A methionine, flanked along its helix by small and polar residues, marks this site on the target, a class II cytochrome c from Halorhodospira. The binder is an antibody Fv. Nothing here is measured in a lab: every structure and every effect is a computed prediction.

Target sequence: MRRLMTTTLALATGCLLAGTTMAQSDEEQIEYRQAVLTVIGGNFGPMGDMAQGEIDYDAERFARNAQRVADLSRMGLEGFEGGPHSGDTDAKTAIWDEWEEFEQGMADFEAAARELAEATEGGEQDLSDIQGPFMQVAESCQACHDNYRDN

Starting binder: VH: EVQLVESGGDLVKPGGSLKLSCAASGFTFSSYSMSWVRQTPDKRLEWVATIKDDGSKKYYPDTVKGRFTISRDNAKNTLYLQMSSLKSEDTAMYYCTRDNENYRSDLGGFDYWGQGTSVTVSS VL: NIMMTQSPSSLAVSAGEKVTMNCKSSQSPSDDIFGIRLAAWYQQKPGQSPKLLIYWNSIRYSGVPDRFTGSGSGTDFTLTISSVQTEDLAVYYCHQITLSRHRTFGGGTKLEIK

The two are predicted to dock like this:
């Protein structure tokens, strides 16, 4: 689902003045990345429940969710570009002071997510085969939150 | 055969410093996260520190953070624990442990333990 | 701080009996974004270092006899020995690990064989 107001902005002006779109970009960027991270969490959460035995392990569902997390992993970084963003967010401004370190952390997350998706490919693996790759993704998520999110 | 041999335990006065060593053999040391765990005289176990396989990350509980430093020399297959500002509560048997992770995670428990080295902190 | 409450503190059974011991953890810290809690179980025989029995709540470590079973999730974890052998005389410790690196051992359960 597209969240951008591309058609509305085009209808609002006969001249392509960027001032209105720039005035809303911070709030739109915050909403964008929060939506991406919510979907990532919604796919990764059930995988954690399976890994812990809270629900029965379903290798096909696990693999589908892993692929979704991998596909979404790069979009998370895009939502932080062009900051610092002001608005309703828990993100620390240190993200943009330490952009290279943050960017590397997001790259590590993407690499771990893709490795997990590869490890689950085919949807037939035992939990013991994917526990390491799964935990690498979980650890990368936690590390970013520890360093760059206000609690 | 996996072996972990600790050394450097001693009797130390409060406020003192001590460096523990752990010689590892029988496995590819550089592929494993390593930890220190201590057993106090009342037989309780306490985690003390963890270091990732490449040394990139180190973790400590609040009880020792700022006083203890874990380190490793992968070329020498040796794990270290530098302890400073020692307190009587640090009196324990200190175990070198290997993390049971077939991938760069430290969340699978400690699958090998050394025999321990004794540290006593008293006046 | 995460606390692990292990029960019972001790028990004595005859060889061949089934035993169960429990650990309960306190609530996760708010900084654990996925609420992942992983339990391990260790056996420490008299005069020996601890040995890993169970990790990831229920996965038996290589070489551990089938009579040892780990179960549970969330805040409540159980170690079961289906038919106790004389060599099982030991203290058993549970251990919880979280993504935020709260690593807490239970106080131990001493198992004696009558």
């Amino acid at each position: 689902m597209r969240r951008l107001m591309t058609t509305t902005l085009a209808l609002a002006t006969g001249c392509l003045l960027a001032g209105t779109t720039m005035a809303q970009s911070d709030e739109e960027q915050i909403e964008y990345r929060q939506a991406v991270l919510t979907v990532i969490g919604g796919n990764f959460g059930p995988m954690g429940d399976m890994a812990q035995g809270e629900i029965d392990y379903d290798a096909e569902r696990f693999a589908r969710n892993a692929q979704r997390v991998a596909d979404l992993s790069r979009m998370g970084l895009e939502g932080f570009e062009g900051g610092p963003h002001s608005g309703d967010t828990d993100a620390k401004t240190a993200i943009w002071d330490e952009w290279e370190e943050f960017e590397q952390g997001m790259a590590d997350f993407e690499a771990a997510a893709r490795e997990l998706a590869e490890a689950t490919e085919g949807g037939e693996q035992d939990l013991s085969d994917i526990q390491g790759p799964f935990m690498q993704v979980a650890e990368s998520c936690q590390a970013c939150h520890d360093n760059y999110r206000d609690n | 055969e996996v072996q972990l041999v600790e050394s450097g335990g001693d009797l130390v006065k409060p406020g003192g410093s001590l460096k523990l060593s752990c010689a590892a053999s029988g496995f590819t040391f550089s592929s494993y996260s390593m930890s220190w765990v201590r057993q106090t005289p009342d037989k309780r176990l306490e985690w003390v520190a963890t270091i990732k396989d490449d040394g990139s990350k180190k973790y400590y509980p609040d009880t020792v953070k700022g006083r203890f430093t874990i380190s490793r020399d992968n070329a020498k297959n040796t794990l270290y624990l530098q302890m400073s500002s020692l307190k009587s509560e640090d009196t324990a048997m200190y175990y070198c442990t290997r993390d049971n992770e077939n991938y760069r995670s430290d969340l699978g428990g400690f699958d090998y333990w050394g025999q321990g080295t004794s540290v006593t902190v008293s006046s | 701080n995460i606390m692990m409450t292990q029960s019972p503190s001790s028990l004595a059974v005859s060889a061949g009996e089934k035993v169960t011991m429990n650990c309960k953890s306190s609530q996760s810290p708010s900084d654990d974004i996925f609420g992942i809690r992983l339990a391990a179980w260790y056996q420490q025989k008299p005069g020996q270092s601890p040995k890993l029995l169970i990790y990831w709540n229920s996965i038996r470590y290589s070489g551990v006899p089938d009579r040892f079973t780990g179960s549970g999730s969330g805040t409540d974890f159980t170690l079961t020995i289906s038919s106790v052998q004389t060599e099982d005389l030991a203290v058993y410790y549970c251990h919880q690990i979280t993504l935020s690196r709260h690593r807490t051992f239970g106080g131990g359960t001493k198992l004696e064989i009558k």

HC and LC mark the binder's heavy and light chains, each numbered sequentially; unmarked residues, such as that methionine, Met135, are the target's. Each candidate is compared with the parent sequence, the best design so far.

## Candidate 1

Q: HC Asp106 sits near the like-charged Glu139, and HC Leu107 packs against Met135 and Glu139. What is the predicted binding outcome of HC Asp106Glu + Leu107Pro?

A: No meaningful shift, so the parent sequence stays. HC Glu106 makes no lasting contact, and HC Pro107 keeps only Met135. Reduced repulsion and added contacts from LC Trp56 and LC Leu99 may offset the lost packing.

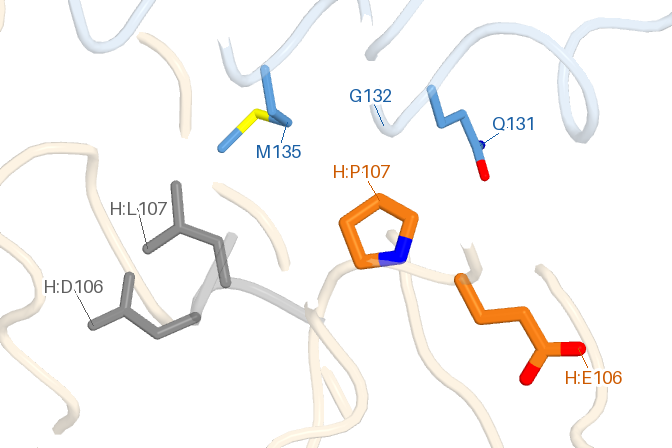
HC Asp106Glu + Leu107Pro near Gln131, Gly132 and Met135, with old side chains gray, new ones orange and target residues blue. Only one of the repeated predictions is pictured each time, with dashes for its possible hydrogen bonds; the text goes by what most predictions agree on, which may be fewer bonds.

## Candidate 2

Q: LC Asp32 grazes Gln142, while LC Trp56 lies against Ala51, Gln131 and Met135. What verdict would you give LC Asp32Ser + Trp56Met?

A: Unfavourable; predicted binding goes down, and no reliable pose emerges. Methionine may be a poor substitute for the broad ring, though either swap could be responsible.

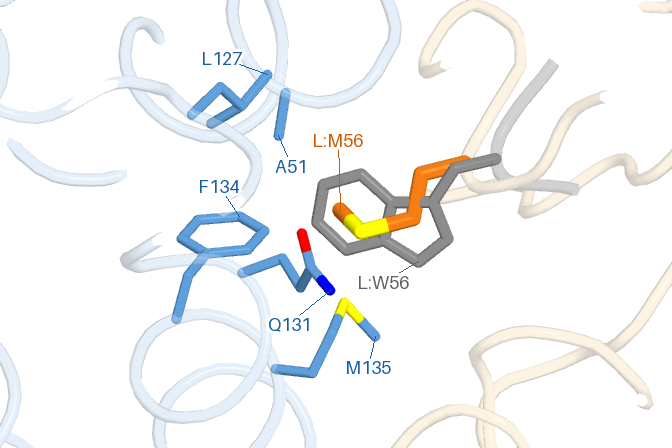
LC Trp56Met near Ala51, Gln131, Phe134 and Met135.

## Candidate 3

Q: HC Lys52 has no stable target contact, and HC Ser105 hydrogen-bonds to Glu139. Is HC Lys52Arg + Ser105Arg modelled as a stronger or weaker binder?

A: A much weaker one, with no dependable pose. Although arginine complements glutamate in charge, it may be too long for HC position 105.

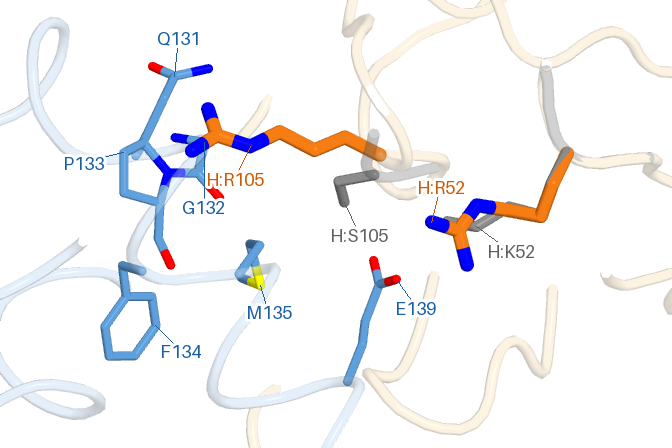
HC Lys52Arg + Ser105Arg overlaid on the parent pose, near Gly132, Met135 and Glu139.

## Candidate 4

Q: LC Leu99 packs against Ala138 and Gln142, and LC Ser100 brushes Gln142. Would you estimate that LC Leu99Asn + Ser100Gln improves, impairs or maintains binding?

A: It is predicted to impair it, leaving the pose uncertain. A short, polar asparagine may cover this helix face less well, but its effect is not isolated.

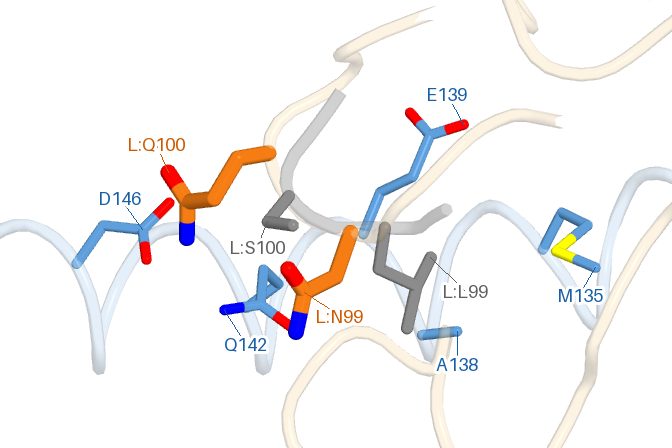
LC Leu99Asn + Ser100Gln overlaid on the parent pose, near Ala138, Glu139 and Gln142.

## Candidate 5

Q: HC Ser105 offers its hydroxyl to Glu139. What is the computed binding outcome of HC Ser105Thr?

A: No meaningful shift, and the swap is not kept. Threonine preserves the hydrogen bond, and its extra methyl group apparently fits without adding much.

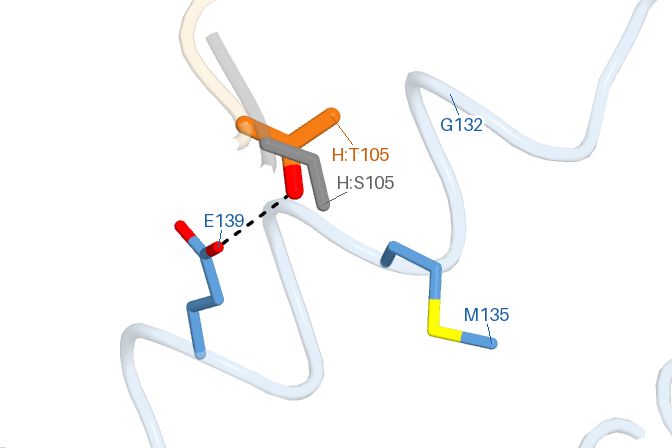
HC Ser105Thr near Gly132, Met135 and Glu139.

## Candidate 6

Q: HC Ser105 bonds to Glu139, while LC Asp31 makes a backbone hydrogen bond to Gln142 and lies near the like-charged Asp146. What is your verdict on HC Ser105Arg + LC Asp31Tyr?

A: Strongly unfavourable; predicted binding falls, with no trustworthy pose. Both candidates carrying HC Arg105 fare badly, which suggests crowding, although it never appears alone.

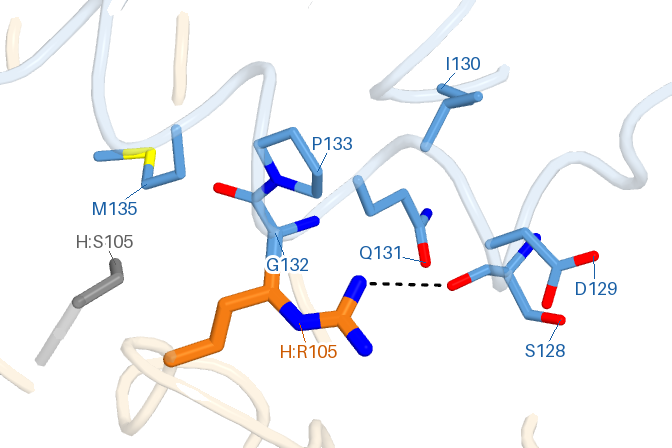
HC Ser105Arg near Gln131, Gly132, Pro133 and Met135.

## Candidate 7

Q: HC Tyr103 rests on Gly132, and LC Leu99 on Ala138 and Gln142. Should HC Tyr103Leu + LC Leu99Arg bind more strongly or more weakly?

A: Neither; it is predicted to bind equivalently, so the parent sequence stands. In a shifted pose, HC Leu103 meets Gln131, and LC Arg99 keeps Gln142 while forming a salt bridge with Asp146. LC Ile33 and LC Phe34 gain packing, but the former loses its backbone bond to Gln142. Gains and losses seem to cancel.

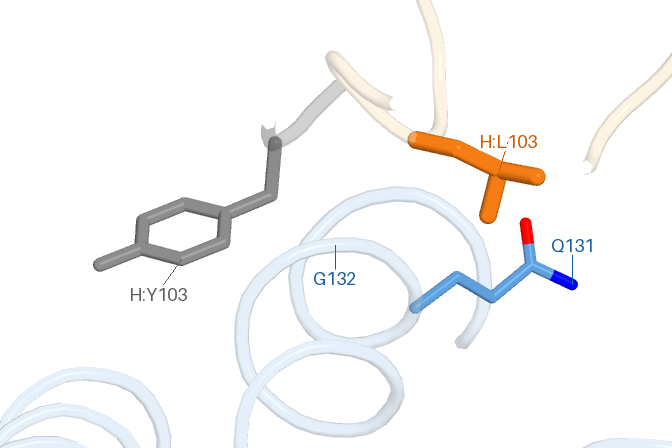
HC Tyr103Leu near Gln131 and Gly132, with the old binder overlaid on the new pose.

## Candidate 8

Q: LC Phe34 packs against Phe44 and Cys141. Does LC Phe34Trp improve, impair or maintain predicted binding?

A: It likely maintains it, and is not adopted. The larger ring also reaches Gly41 and Ala138, so there seems to be room here, but no clear reward for filling it.

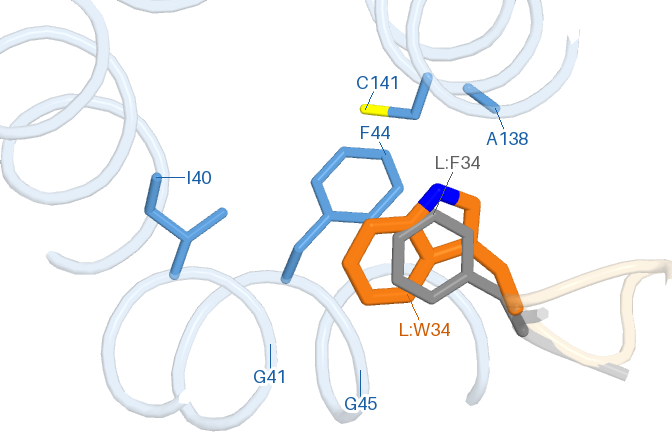
LC Phe34Trp near Gly41, Phe44, Ala138 and Cys141.

## Candidate 9

Q: LC Gly35 only skims Gln52. What is the predicted binding outcome of LC Gly35Asp?

A: An improvement, making this the new parent sequence. LC Asp35 forms a backbone hydrogen bond to Gln52. Its side chain has no evident partner, so the benefit may come from replacing a flexible glycine and steadying the CDR-L1 loop.

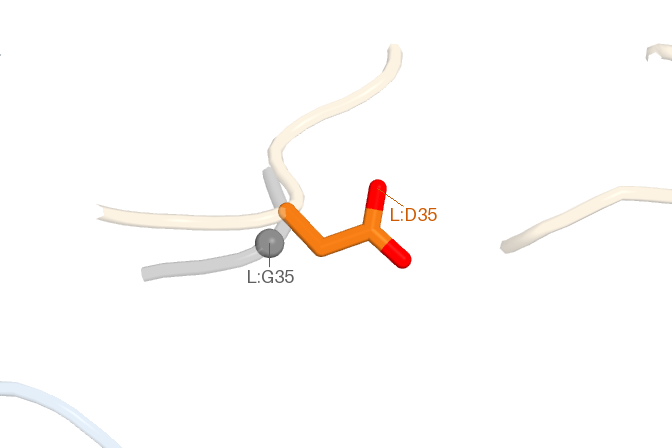
LC Gly35Asp, with no target residue near enough to be drawn.

## Candidate 10

Q: LC Ile33 packs against Cys141, Gln142 and His145, with a backbone bond to Gln142. LC Leu99 now covers Ala138, Glu139 and Gln142. What verdict would you give LC Ile33Tyr + Leu99Tyr?

A: Strongly unfavourable; computed binding drops, and the pose is unresolved. Two bulky, rigid rings may not fit against the same stretch of helix.

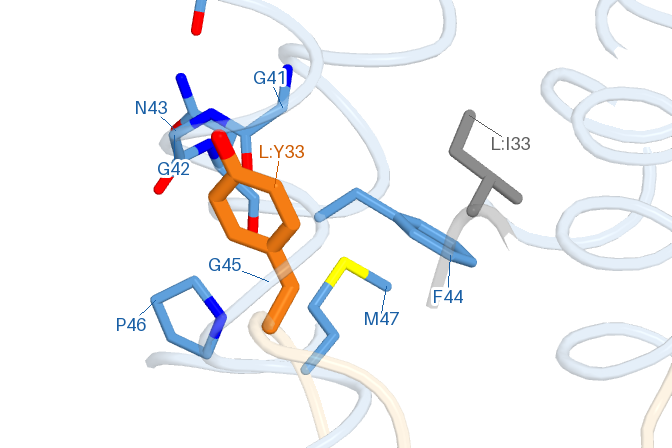
LC Ile33Tyr overlaid on the parent pose, near Gly41, Phe44 and Gly45.

## Candidate 11

Q: In the current parent sequence, HC Ser105 lightly touches Met135, Gln136 and Glu139, and HC Leu107 packs against Met135. Is HC Ser105Val + Leu107Tyr modelled as a stronger or weaker binder?

A: A stronger one, and both swaps carry forward. HC Val105 settles against Gly132, Met135 and Gln136. HC Tyr107 covers Met135 and Glu139 and hydrogen-bonds to the latter, while LC Phe34 gains Ala138. Compact valine and a ring bearing a hydroxyl plausibly suit this partly greasy, partly acidic surface; the credit belongs to the pair.

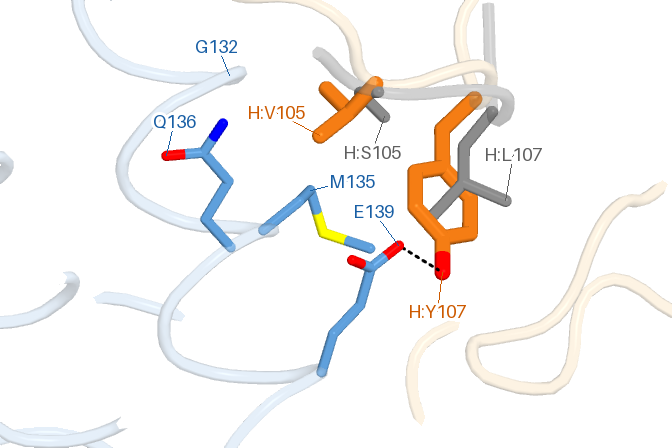
HC Ser105Val + Leu107Tyr near Gly132, Met135, Gln136 and Glu139.

## Candidate 12

Q: LC Ile33 holds Cys141, Gln142 and His145, and LC Phe34 contacts Phe44, Ala138 and Cys141. Would you estimate that LC Ile33Pro + Phe34Leu improves, impairs or maintains binding?

A: It is predicted to improve it, and becomes the parent sequence. LC Leu34 takes over Gln142 and His145 while keeping Ala138 and Cys141; LC Pro33 just grazes Gly41, Phe44 and Gly45. Backbone bonds from LC positions 31 and 33 to Gln142 disappear, as does one between HC Asn102 and Ser128. Proline may shape the loop so that leucine seats well enough to outweigh those losses.

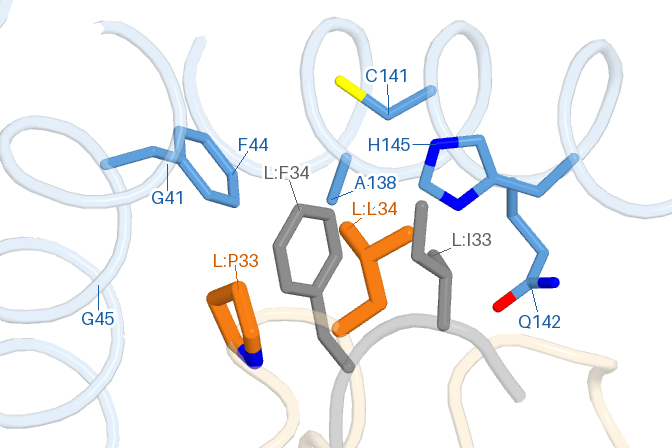
LC Ile33Pro + Phe34Leu near Phe44, Ala138, Cys141, Gln142 and His145.

## Candidate 13

Q: LC Pro33 brushes Gly41, Phe44 and Gly45, and LC Trp56 still spans Ala51, Gln131 and Met135. What is the computed binding outcome of LC Pro33Gln + Trp56Leu?

A: A large reduction, with no convincing pose. As in candidate 2, losing the tryptophan accompanies a setback, though a loosened loop without proline could also contribute.

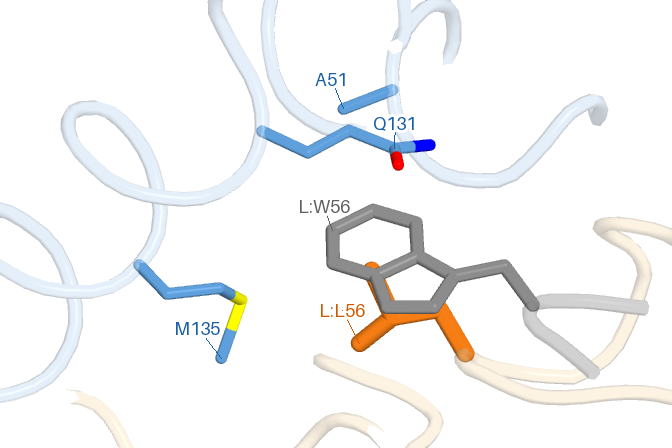
LC Trp56Leu near Ala51, Gln131 and Met135.

## Candidate 14

Q: LC Ile59 skims Gln131, and LC Leu99 packs against Ala138, Glu139 and Gln142. What is your verdict on LC Ile59Val + Leu99Thr?

A: Strongly unfavourable; predicted binding falls. LC Val59 still skims Gln131, but LC Thr99 only grazes Met135, Ala138 and Gln142. LC Leu34 loses Ala138, while LC Leu38 gains Met135. Threonine's short reach is the likelier cause, though it is not tested alone.

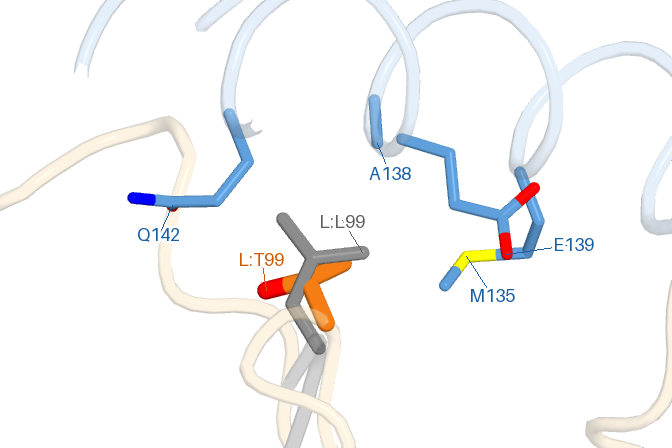
LC Leu99Thr near Met135, Ala138, Glu139 and Gln142.

## What the target wants

Candidate 12 is the best design, combining HC Ser105Val + Leu107Tyr with LC Ile33Pro + Phe34Leu + Gly35Asp. Its predicted binding is far better than the start's, with moderate confidence in the interface.

Final binder: VH: EVQLVESGGDLVKPGGSLKLSCAASGFTFSSYSMSWVRQTPDKRLEWVATIKDDGSKKYYPDTVKGRFTISRDNAKNTLYLQMSSLKSEDTAMYYCTRDNENYRVDYGGFDYWGQGTSVTVSS VL: NIMMTQSPSSLAVSAGEKVTMNCKSSQSPSDDPLDIRLAAWYQQKPGQSPKLLIYWNSIRYSGVPDRFTGSGSGTDFTLTISSVQTEDLAVYYCHQITLSRHRTFGGGTKLEIK

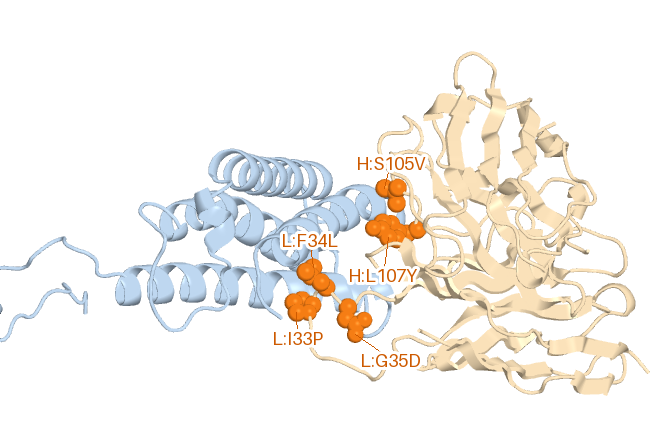
The final complex, with the target pale blue, the binder pale orange and changed side chains as orange spheres.

The predictions favor hydrophobic cover around Met135, supplied by LC Trp56, LC Ile36 and HC Tyr107, with compact HC Val105 against Gly132. Along the helix from Ala138 to His145, they favor leucine at LC 99 and at LC 34, the latter together with LC Pro33. Aspartate is preferred to glycine at LC 35, although its bond to Gln52 is not evident in the final model.

Polar partners complete the interface. Glu139 takes a hydrogen bond from HC Tyr107 and a salt bridge from LC Arg101, while Gln52 bonds with LC Arg37 and LC Asn57.

Judging from paired swaps, the predictions discourage arginine at HC 105, smaller replacements for LC Trp56, tyrosine or glutamine at LC 33, and short polar residues or tyrosine at LC 99, where long, flexible arginine is tolerated.